# Side-chain swaps in a minibinder against an SMI1/KNR4 family protein

## The starting design

The target was an SMI1/KNR4 family protein from Pseudomonadota, possibly a single domain of it, and the binder was a helical miniprotein of 91 residues.

Target sequence: MVGYHEFELRRIERLYGINIGGDFSEFLLKAGRCDGGVIGDDPLIIYRPTWSVRTHLLFQVNFFNGLQEIGAFEFINKPFVFSLEAETQYYFLQTRNPDDMQVYHYDENAESVQGTGLTLENYLIDILQRYPIGGVVCKGELLDF

Starting binder sequence: SAEEDRIERELEELVRQDPGNPIYILLLKLFRMVKNGASPEEAAESIVREMPPGVDVNEFIAAIKRVARQSERNFGPLHKVAKIIRRRARQ

In silico complex, binder last:
Amino acid sequence: MVGYHEFELRRIERLYGINIGGDFSEFLLKAGRCDGGVIGDDPLIIYRPTWSVRTHLLFQVNFFNGLQEIGAFEFINKPFVFSLEAETQYYFLQTRNPDDMQVYHYDENAESVQGTGLTLENYLIDILQRYPIGGVVCKGELLDF
Amino acid sequence: SAEEDRIERELEELVRQDPGNPIYILLLKLFRMVKNGASPEEAAESIVREMPPGVDVNEFIAAIKRVARQSERNFGPLHKVAKIIRRRARQ
Repeated sequence: MVGYHEFELRRIERLYGINIGGDFSEFLLKAGRCDGGVIGDDPLIIYRPTWSVRTHLLFQVNFFNGLQEIGAFEFINKPFVFSLEAETQYYFLQTRNPDDMQVYHYDENAESVQGTGLTLENYLIDILQRYPIGGVVCKGELLDF
Repeated sequence: SAEEDRIERELEELVRQDPGNPIYILLLKLFRMVKNGASPEEAAESIVREMPPGVDVNEFIAAIKRVARQSERNFGPLHKVAKIIRRRARQ
């Protein structure tokens, strides 16, 4: 597993306009660049090898616009998508309170947003069961300019 | 551009490897239209008109988004096409 340094978390906060704390901070420090292949063909978008910083920013802006278009204004508290399943299922944190580890789900096809009932930790445990251990893919990162 | 030419070649290879797959055929056509300056509205209308019955629209939209992630220049236009196609499918 390869993570960010603490000072790099501050760069990510400024760049993406979010606050990083709680279990999300711990995850990024330990595995934010690479999870070591623990989650196989996994949905986590934090370390996708084909994404530059600009692509990540465009993705997050497009997501934010999607929430606004469906009137989901209660969910725009510095939202950050950390996981994308099937290209249309967005799992995100509301980072305005960096200790809030509740995972929210935006279904682009249904045009709905709801809480998952899972914390970040519990969501990560759930995806370990759904995505078998695979090869290590460790190249994309939130600071890849 | 070289990026667009590379993406087009990759899509051509997908069609060659699976020539009966309407999603790859439509995706290649869509990318060529956008690469050559078609508006998202024009491109989406053309694709909707040519879409065979039984195509999984959600799978096609996911494919558009995978291409969009590889092209900073076409990221916005391709997402707009996907949005239009989704709305037309809901009607």

Every structure and outcome described here came from computation, and no affinity was measured.

The binder met the target through its fourth and fifth helices and the loop between them. On helix 4, K65, R66 and R69 gathered around target E87, with K65 also reaching target Y90 and E108. E72, in the loop, held target S52 and R54. On helix 5, F75 lay against target L58, F59 and N62, and H79 also touched that asparagine. Farther along, binder K83 paired with target E69, while R86 and R90 engaged the target stretch from E108 to E111.

This was the first working design. Each variant was built on, and compared with, the working design of the moment.

## F75M/R86Y

The paired swaps F75M/R86Y were predicted to be severely damaging. Binder F75 had supplied a ring to the patch around target L58 and F59, and R86 a salt bridge to target E108. The variant could not be placed reliably on the target, so its contacts could not show which swap was responsible. Both were discarded.

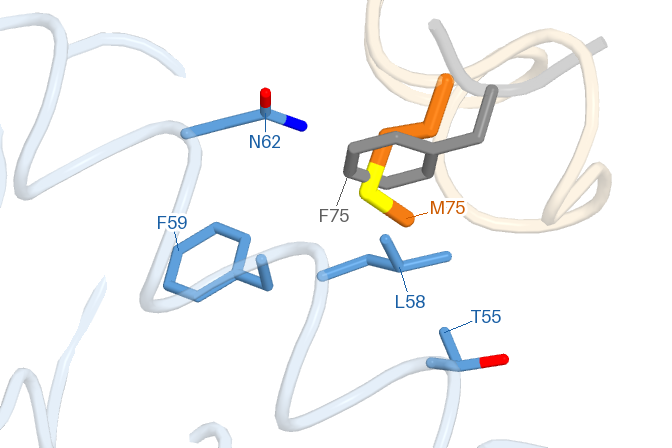
The F75M swap beside target T55, L58, F59 and N62, with the old side chain in gray, the new one in orange and target residues in blue. Only one of the repeated predictions is pictured each time, with dashes for its possible hydrogen bonds; a bond that most other predictions lack is treated as absent in the text.

## R69D

R69D was predicted to be tolerated, with no clear gain. The arginine on helix 4 had paired with target E87 but sat near the like charge of target R48. Aspartate reversed the arrangement, pairing with R48 and sitting near E87, while still touching target W51. One attraction and one repulsion had apparently been traded for another of each. The working design kept R69.

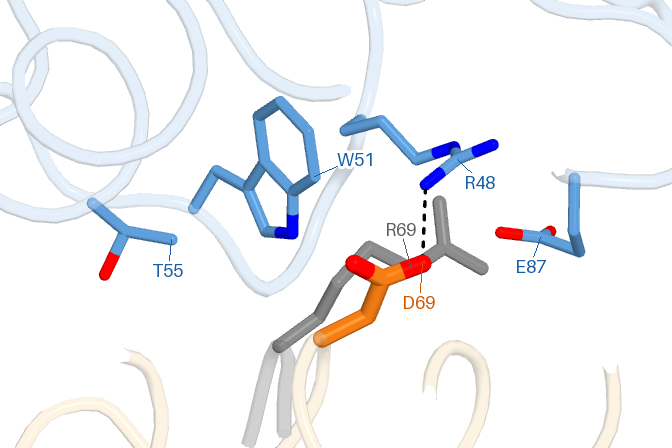
R69D with target R48, W51, T55 and E87.

## F75M

On its own, F75M left predicted affinity about the same and was not adopted. Methionine kept the packing against target L58 and F59, exchanging contact with N62 for W51. A flexible hydrophobic chain could evidently stand in for the ring, which pointed to R86Y, or the combination, as the earlier problem.

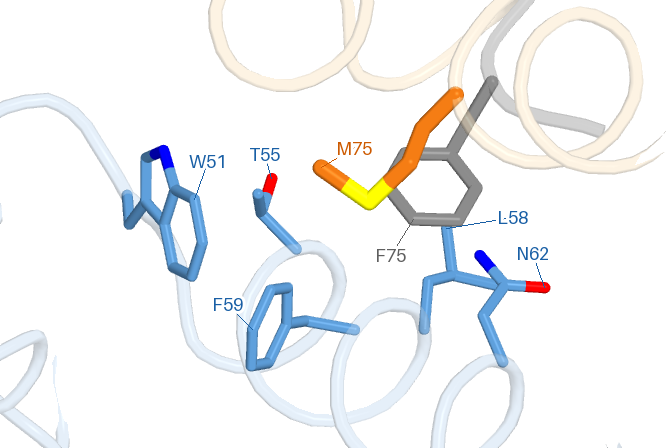
F75M with target W51, T55, L58, F59 and N62.

## R86H

R86H, on helix 5, was predicted to be harmless but brought no advantage. Histidine gave up the salt bridge to target E108, yet still hydrogen-bonded to target N109 and packed against it. The salt bridge thus seemed dispensable here, at least with a polar replacement. Arginine stayed.

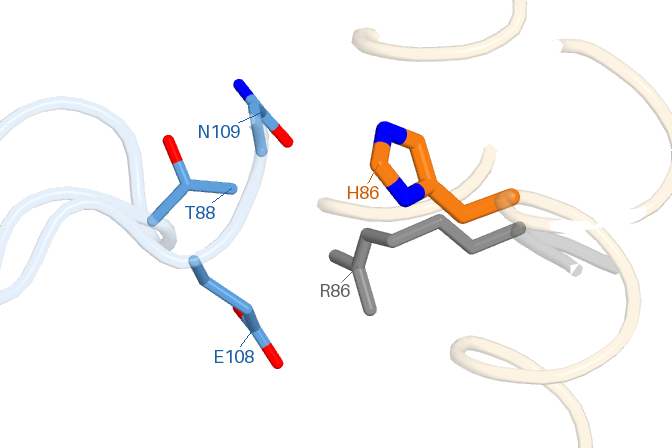
R86H with target T88, E108 and N109.

## G76F

With G76F, predicted affinity increased sharply. The glycine in helix 5 had made no lasting contact, whereas phenylalanine packed against target L58, V61 and N62. Covering this unused, partly hydrophobic surface probably explained the gain, and replacing glycine may also have steadied the helix. Nearby, binder R69 and E72 picked up contacts with target T55 and L58, respectively. This variant became the working design.

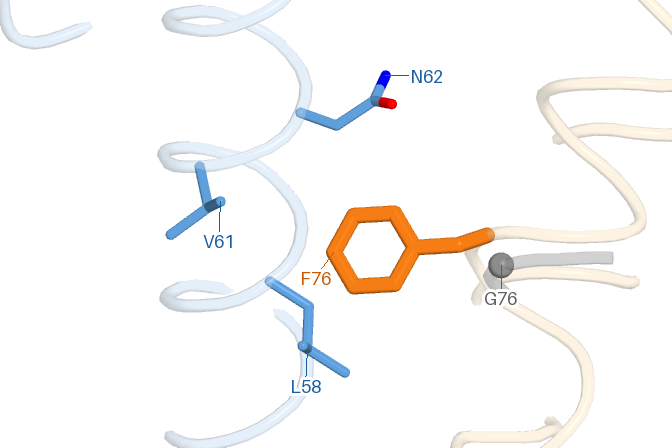
G76F with target L58, V61 and N62.

## K65E/K83S

K65E/K83S was expected to hurt badly and was dropped. Binder K65 had formed a salt bridge with target E108, and K83 another with target E69. No dependable bound model emerged. Removing both lysines and adding an acid near target E87 and E108 plausibly spoiled the charge match, though the swaps could not be judged separately.

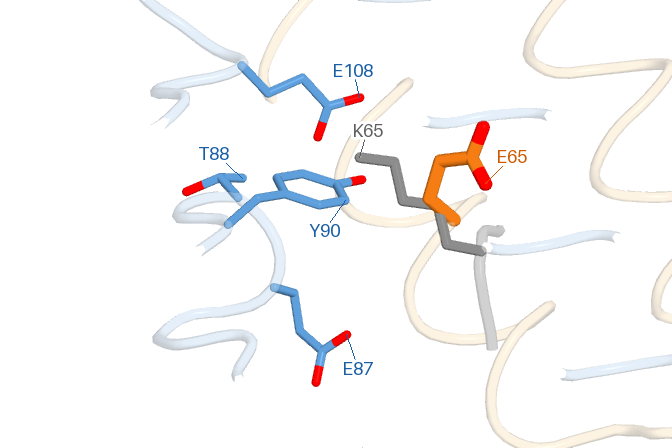
K65E with target E87, T88, Y90 and E108.

## K83Y

Predicted affinity decreased with K83Y. Tyrosine lost the salt bridge to target E69 and only grazed target E111. This suggested that the lysine's charge was useful in a way that a neutral ring could not replace, and K83 was retained.

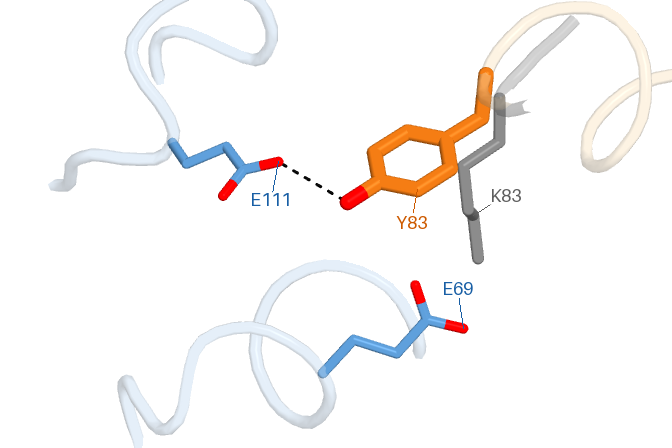
K83Y with target E69 and E111.

## N21S

N21S was predicted to make essentially no difference. Neither asparagine nor serine in this binder loop made sustained contact with the target, and the swap was not carried forward.

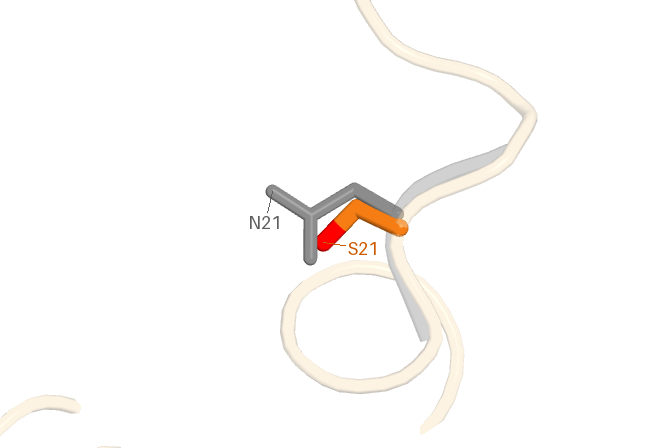
N21S, with no target residue near enough to be drawn.

## F75Y

F75Y was predicted to be helpful. Tyrosine preserved the ring's packing against target L58, F59 and N62 and added a hydrogen bond to the backbone of F59. Gaining a polar contact without giving up hydrophobic ones was the likely benefit, even though binder R86 lost its hydrogen bond to target N109. Y75 joined F76 in the working design.

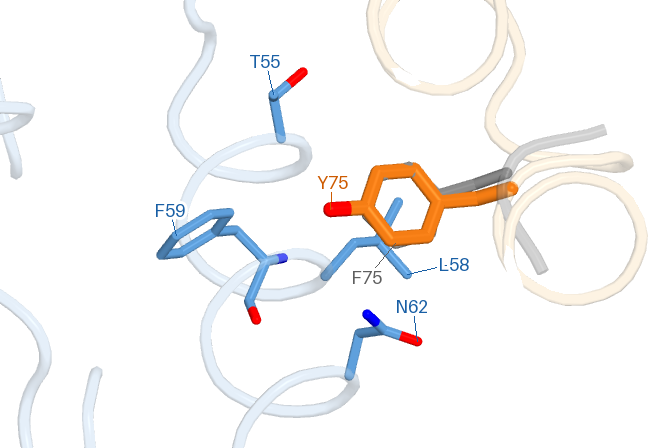
F75Y with target T55, L58, F59 and N62.

## F76Q/K80D

Together, F76Q/K80D were predicted to be advantageous. At binder position 76, packing against target L58, V61 and N62 gave way to a hydrogen bond from glutamine to N62. Position 80 made no persistent contact as either lysine or aspartate. Helix 4 also adjusted, with N58, K65 and R66 now packing against target N109, E108 and E87, respectively.

Neither swap was tested alone, so the credit belonged to the pair, but position 76 evidently did not require a ring. Both entered the working design.

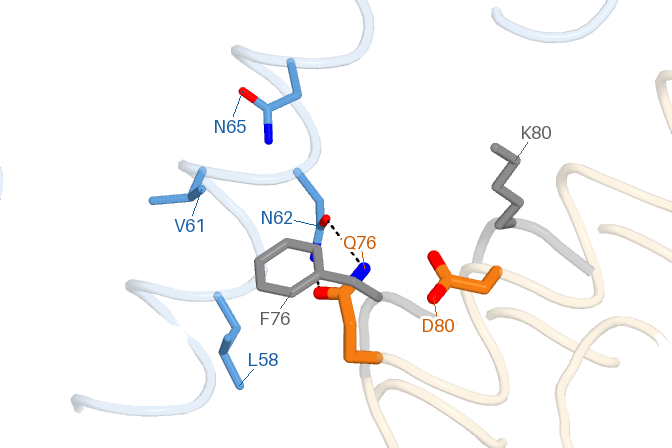
F76Q/K80D with target L58, V61, N62 and N65.

## R69N

R69N caused a large decrease in predicted affinity and was rejected. By this stage, binder R69 packed against target W51 and F59, formed a salt bridge with E87, and hydrogen-bonded to Y90 and the E87 backbone. The shorter asparagine kept W51 and a hydrogen bond to E87, but lost the charge pairing and the reach to F59 and Y90. Aspartate had been tolerated in the starting design, perhaps because the arginine was less extensively engaged there and aspartate found its own charged partner.

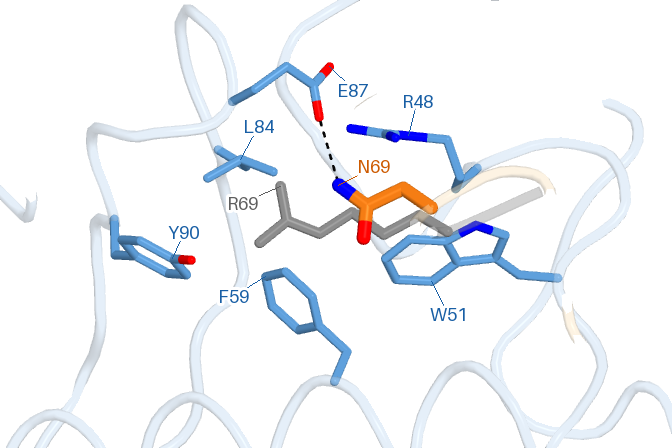
R69N with target R48, W51, F59, L84, E87 and Y90.

## R66V

R66V was predicted to be highly damaging. The arginine on helix 4 had lain against target E87 and paired with its charge, and with valine the binding mode became uncertain. Loss of that pairing was a plausible cause, as was valine's weaker preference for helices. R66 remained.

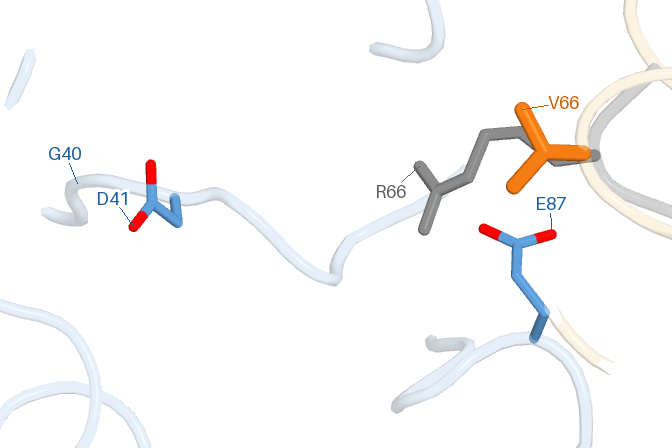
R66V with target G40, D41 and E87.

## E72D

Although chemically conservative, E72D was expected to hurt. Glutamate in the binder loop had hydrogen-bonded to target S52 and packed against R54, while aspartate made only a backbone hydrogen bond with R54. Binder Y75 also lost its packing on target L58 and F59. The shorter side chain may have altered how helix 5 was seated, and the swap was set aside.

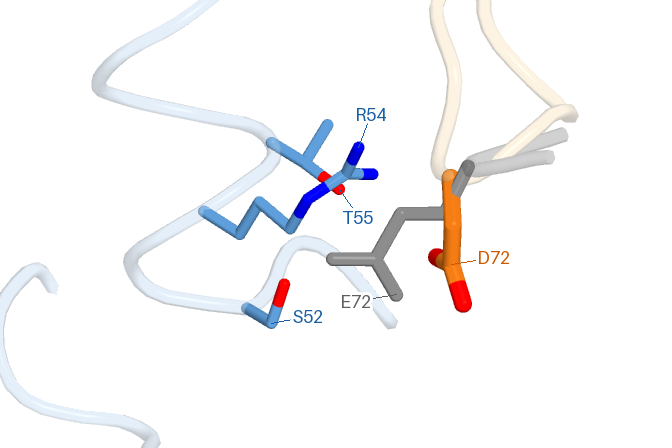
E72D with target S52, R54 and T55.

## R69F/R86L

The double swap R69F/R86L was predicted to be harmful. Phenylalanine packed against target W51, F59 and L84, and leucine against target E108 and N109, but both arginines' salt bridges and hydrogen bonds were gone. Hydrophobic contact seemed a poor substitute, although the cost could not be divided between the swaps. Neither was kept.

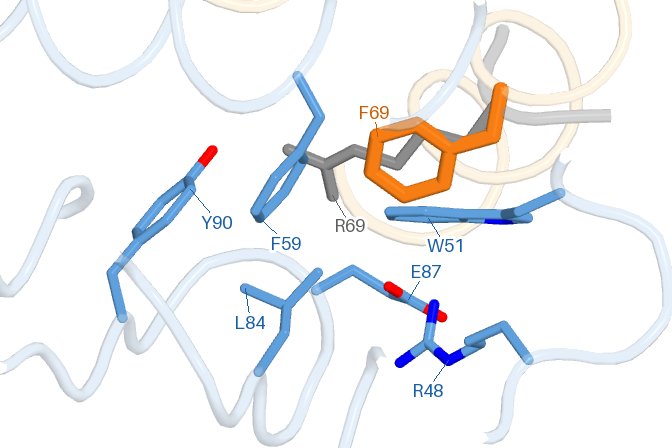
R69F with target R48, W51, F59, L84, E87 and Y90.

## R69Y

Predicted affinity fell steeply with R69Y. Tyrosine packed against target W51 and F59 and hydrogen-bonded to E87, but lacked the salt bridge and the bond to target Y90. Binder K65 took up a hydrogen bond to Y90, apparently without compensating. As with asparagine, a neutral hydrogen-bond donor seemed insufficient, and the working design was unchanged.

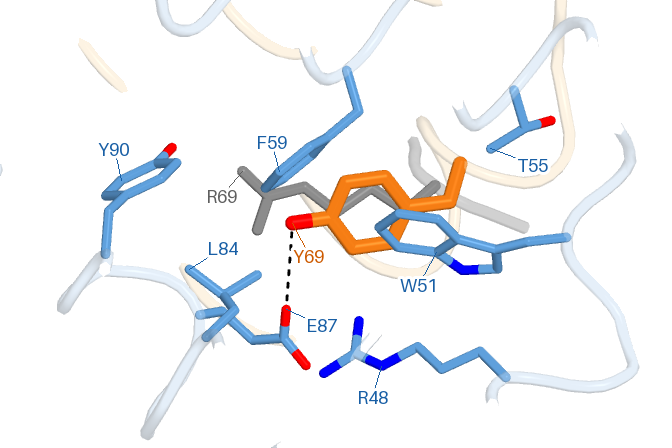
R69Y with target R48, W51, T55, F59, L84, E87 and Y90.

## N58S/Q76T

N58S/Q76T was expected to hurt considerably. On helix 4, serine only brushed target N109, where asparagine had packed. On helix 5, threonine lost glutamine's hydrogen bond to target N62 and found no stable replacement. Both side chains may have been too short, but their individual effects were unresolved. The pair was discarded.

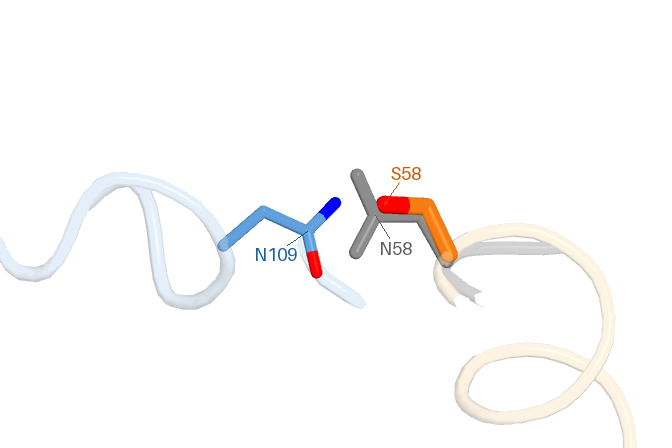
N58S with target N109.

## E72H

E72H was predicted to be damaging and was not retained. Histidine lost the hydrogen bond to target S52 and scarcely reached R54, and binder Y75 again slipped from target F59. Taken with E72D, this suggested that the loop position benefited from glutamate's length and acidic tip together.

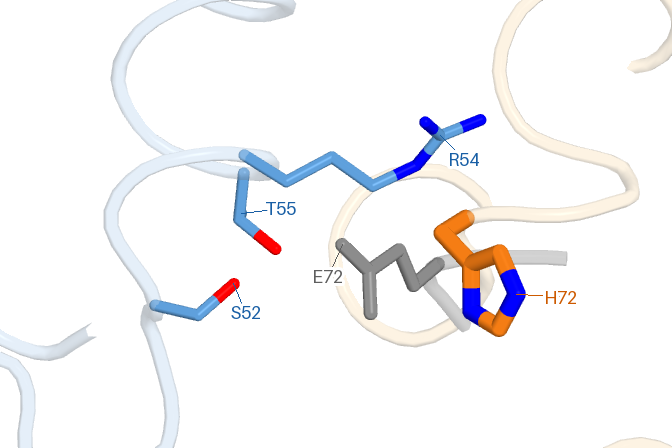
E72H with target S52, R54 and T55.

## R86E

R86E was predicted to be strongly harmful. The arginine's contacts with target E108 and N109 disappeared, leaving a negative charge beside E108. Since histidine had been tolerated earlier without the salt bridge, repulsion and the loss of N109 were the likelier causes. The working design kept R86.

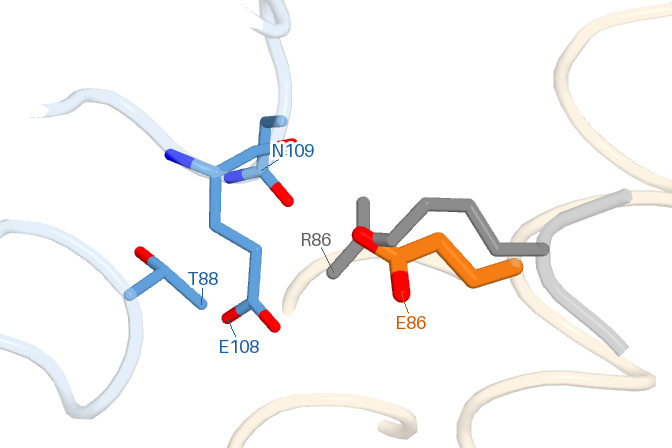
R86E with target T88, E108 and N109.

## The final design

The best design was the one reached with F76Q/K80D. It differed from the start by F75Y/G76Q/K80D and had a confidently modelled interface, with much higher predicted affinity.

Final binder sequence: SAEEDRIERELEELVRQDPGNPIYILLLKLFRMVKNGASPEEAAESIVREMPPGVDVNEFIAAIKRVARQSERNYQPLHDVAKIIRRRARQ

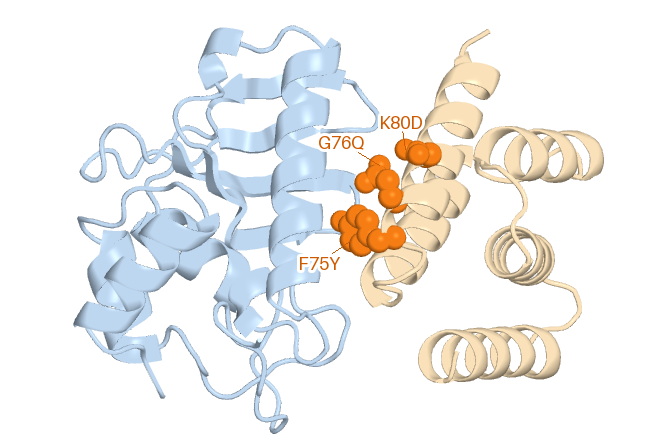
The final complex, with the target in pale blue, the binder in pale orange and side chains that differ from the start as orange spheres.

## What this target wants from a binder

The predictions favored positive side chains facing the target's acidic residues: binder R66 and R69 at E87, and K83 at E69. Arginine suited position 69 in the improved design, apparently because it combined charge with reach to target W51, F59 and Y90. Binder K65 and R86 paired with target E108, and R90 with E111, although K65 was never varied alone and R90 not at all. Histidine was an acceptable alternative at 86 in the starting design.

On the target helix bearing L58, F59 and N62, the models favored hydrophobic packing with some polar character. Tyrosine did best at binder position 75, though its added hydrogen bond did not persist in the final model. Position 76 benefited from a side chain long enough to reach the target, either phenylalanine or, better still, glutamine accompanied by D80. Glutamate was preferred at binder position 72, against target S52 and R54.

The predictions argued against placing an acid at 86, trading the arginines at 66 and 69 or the lysine at 83 for neutral residues, and shortening the side chain at 72, even with its charge preserved.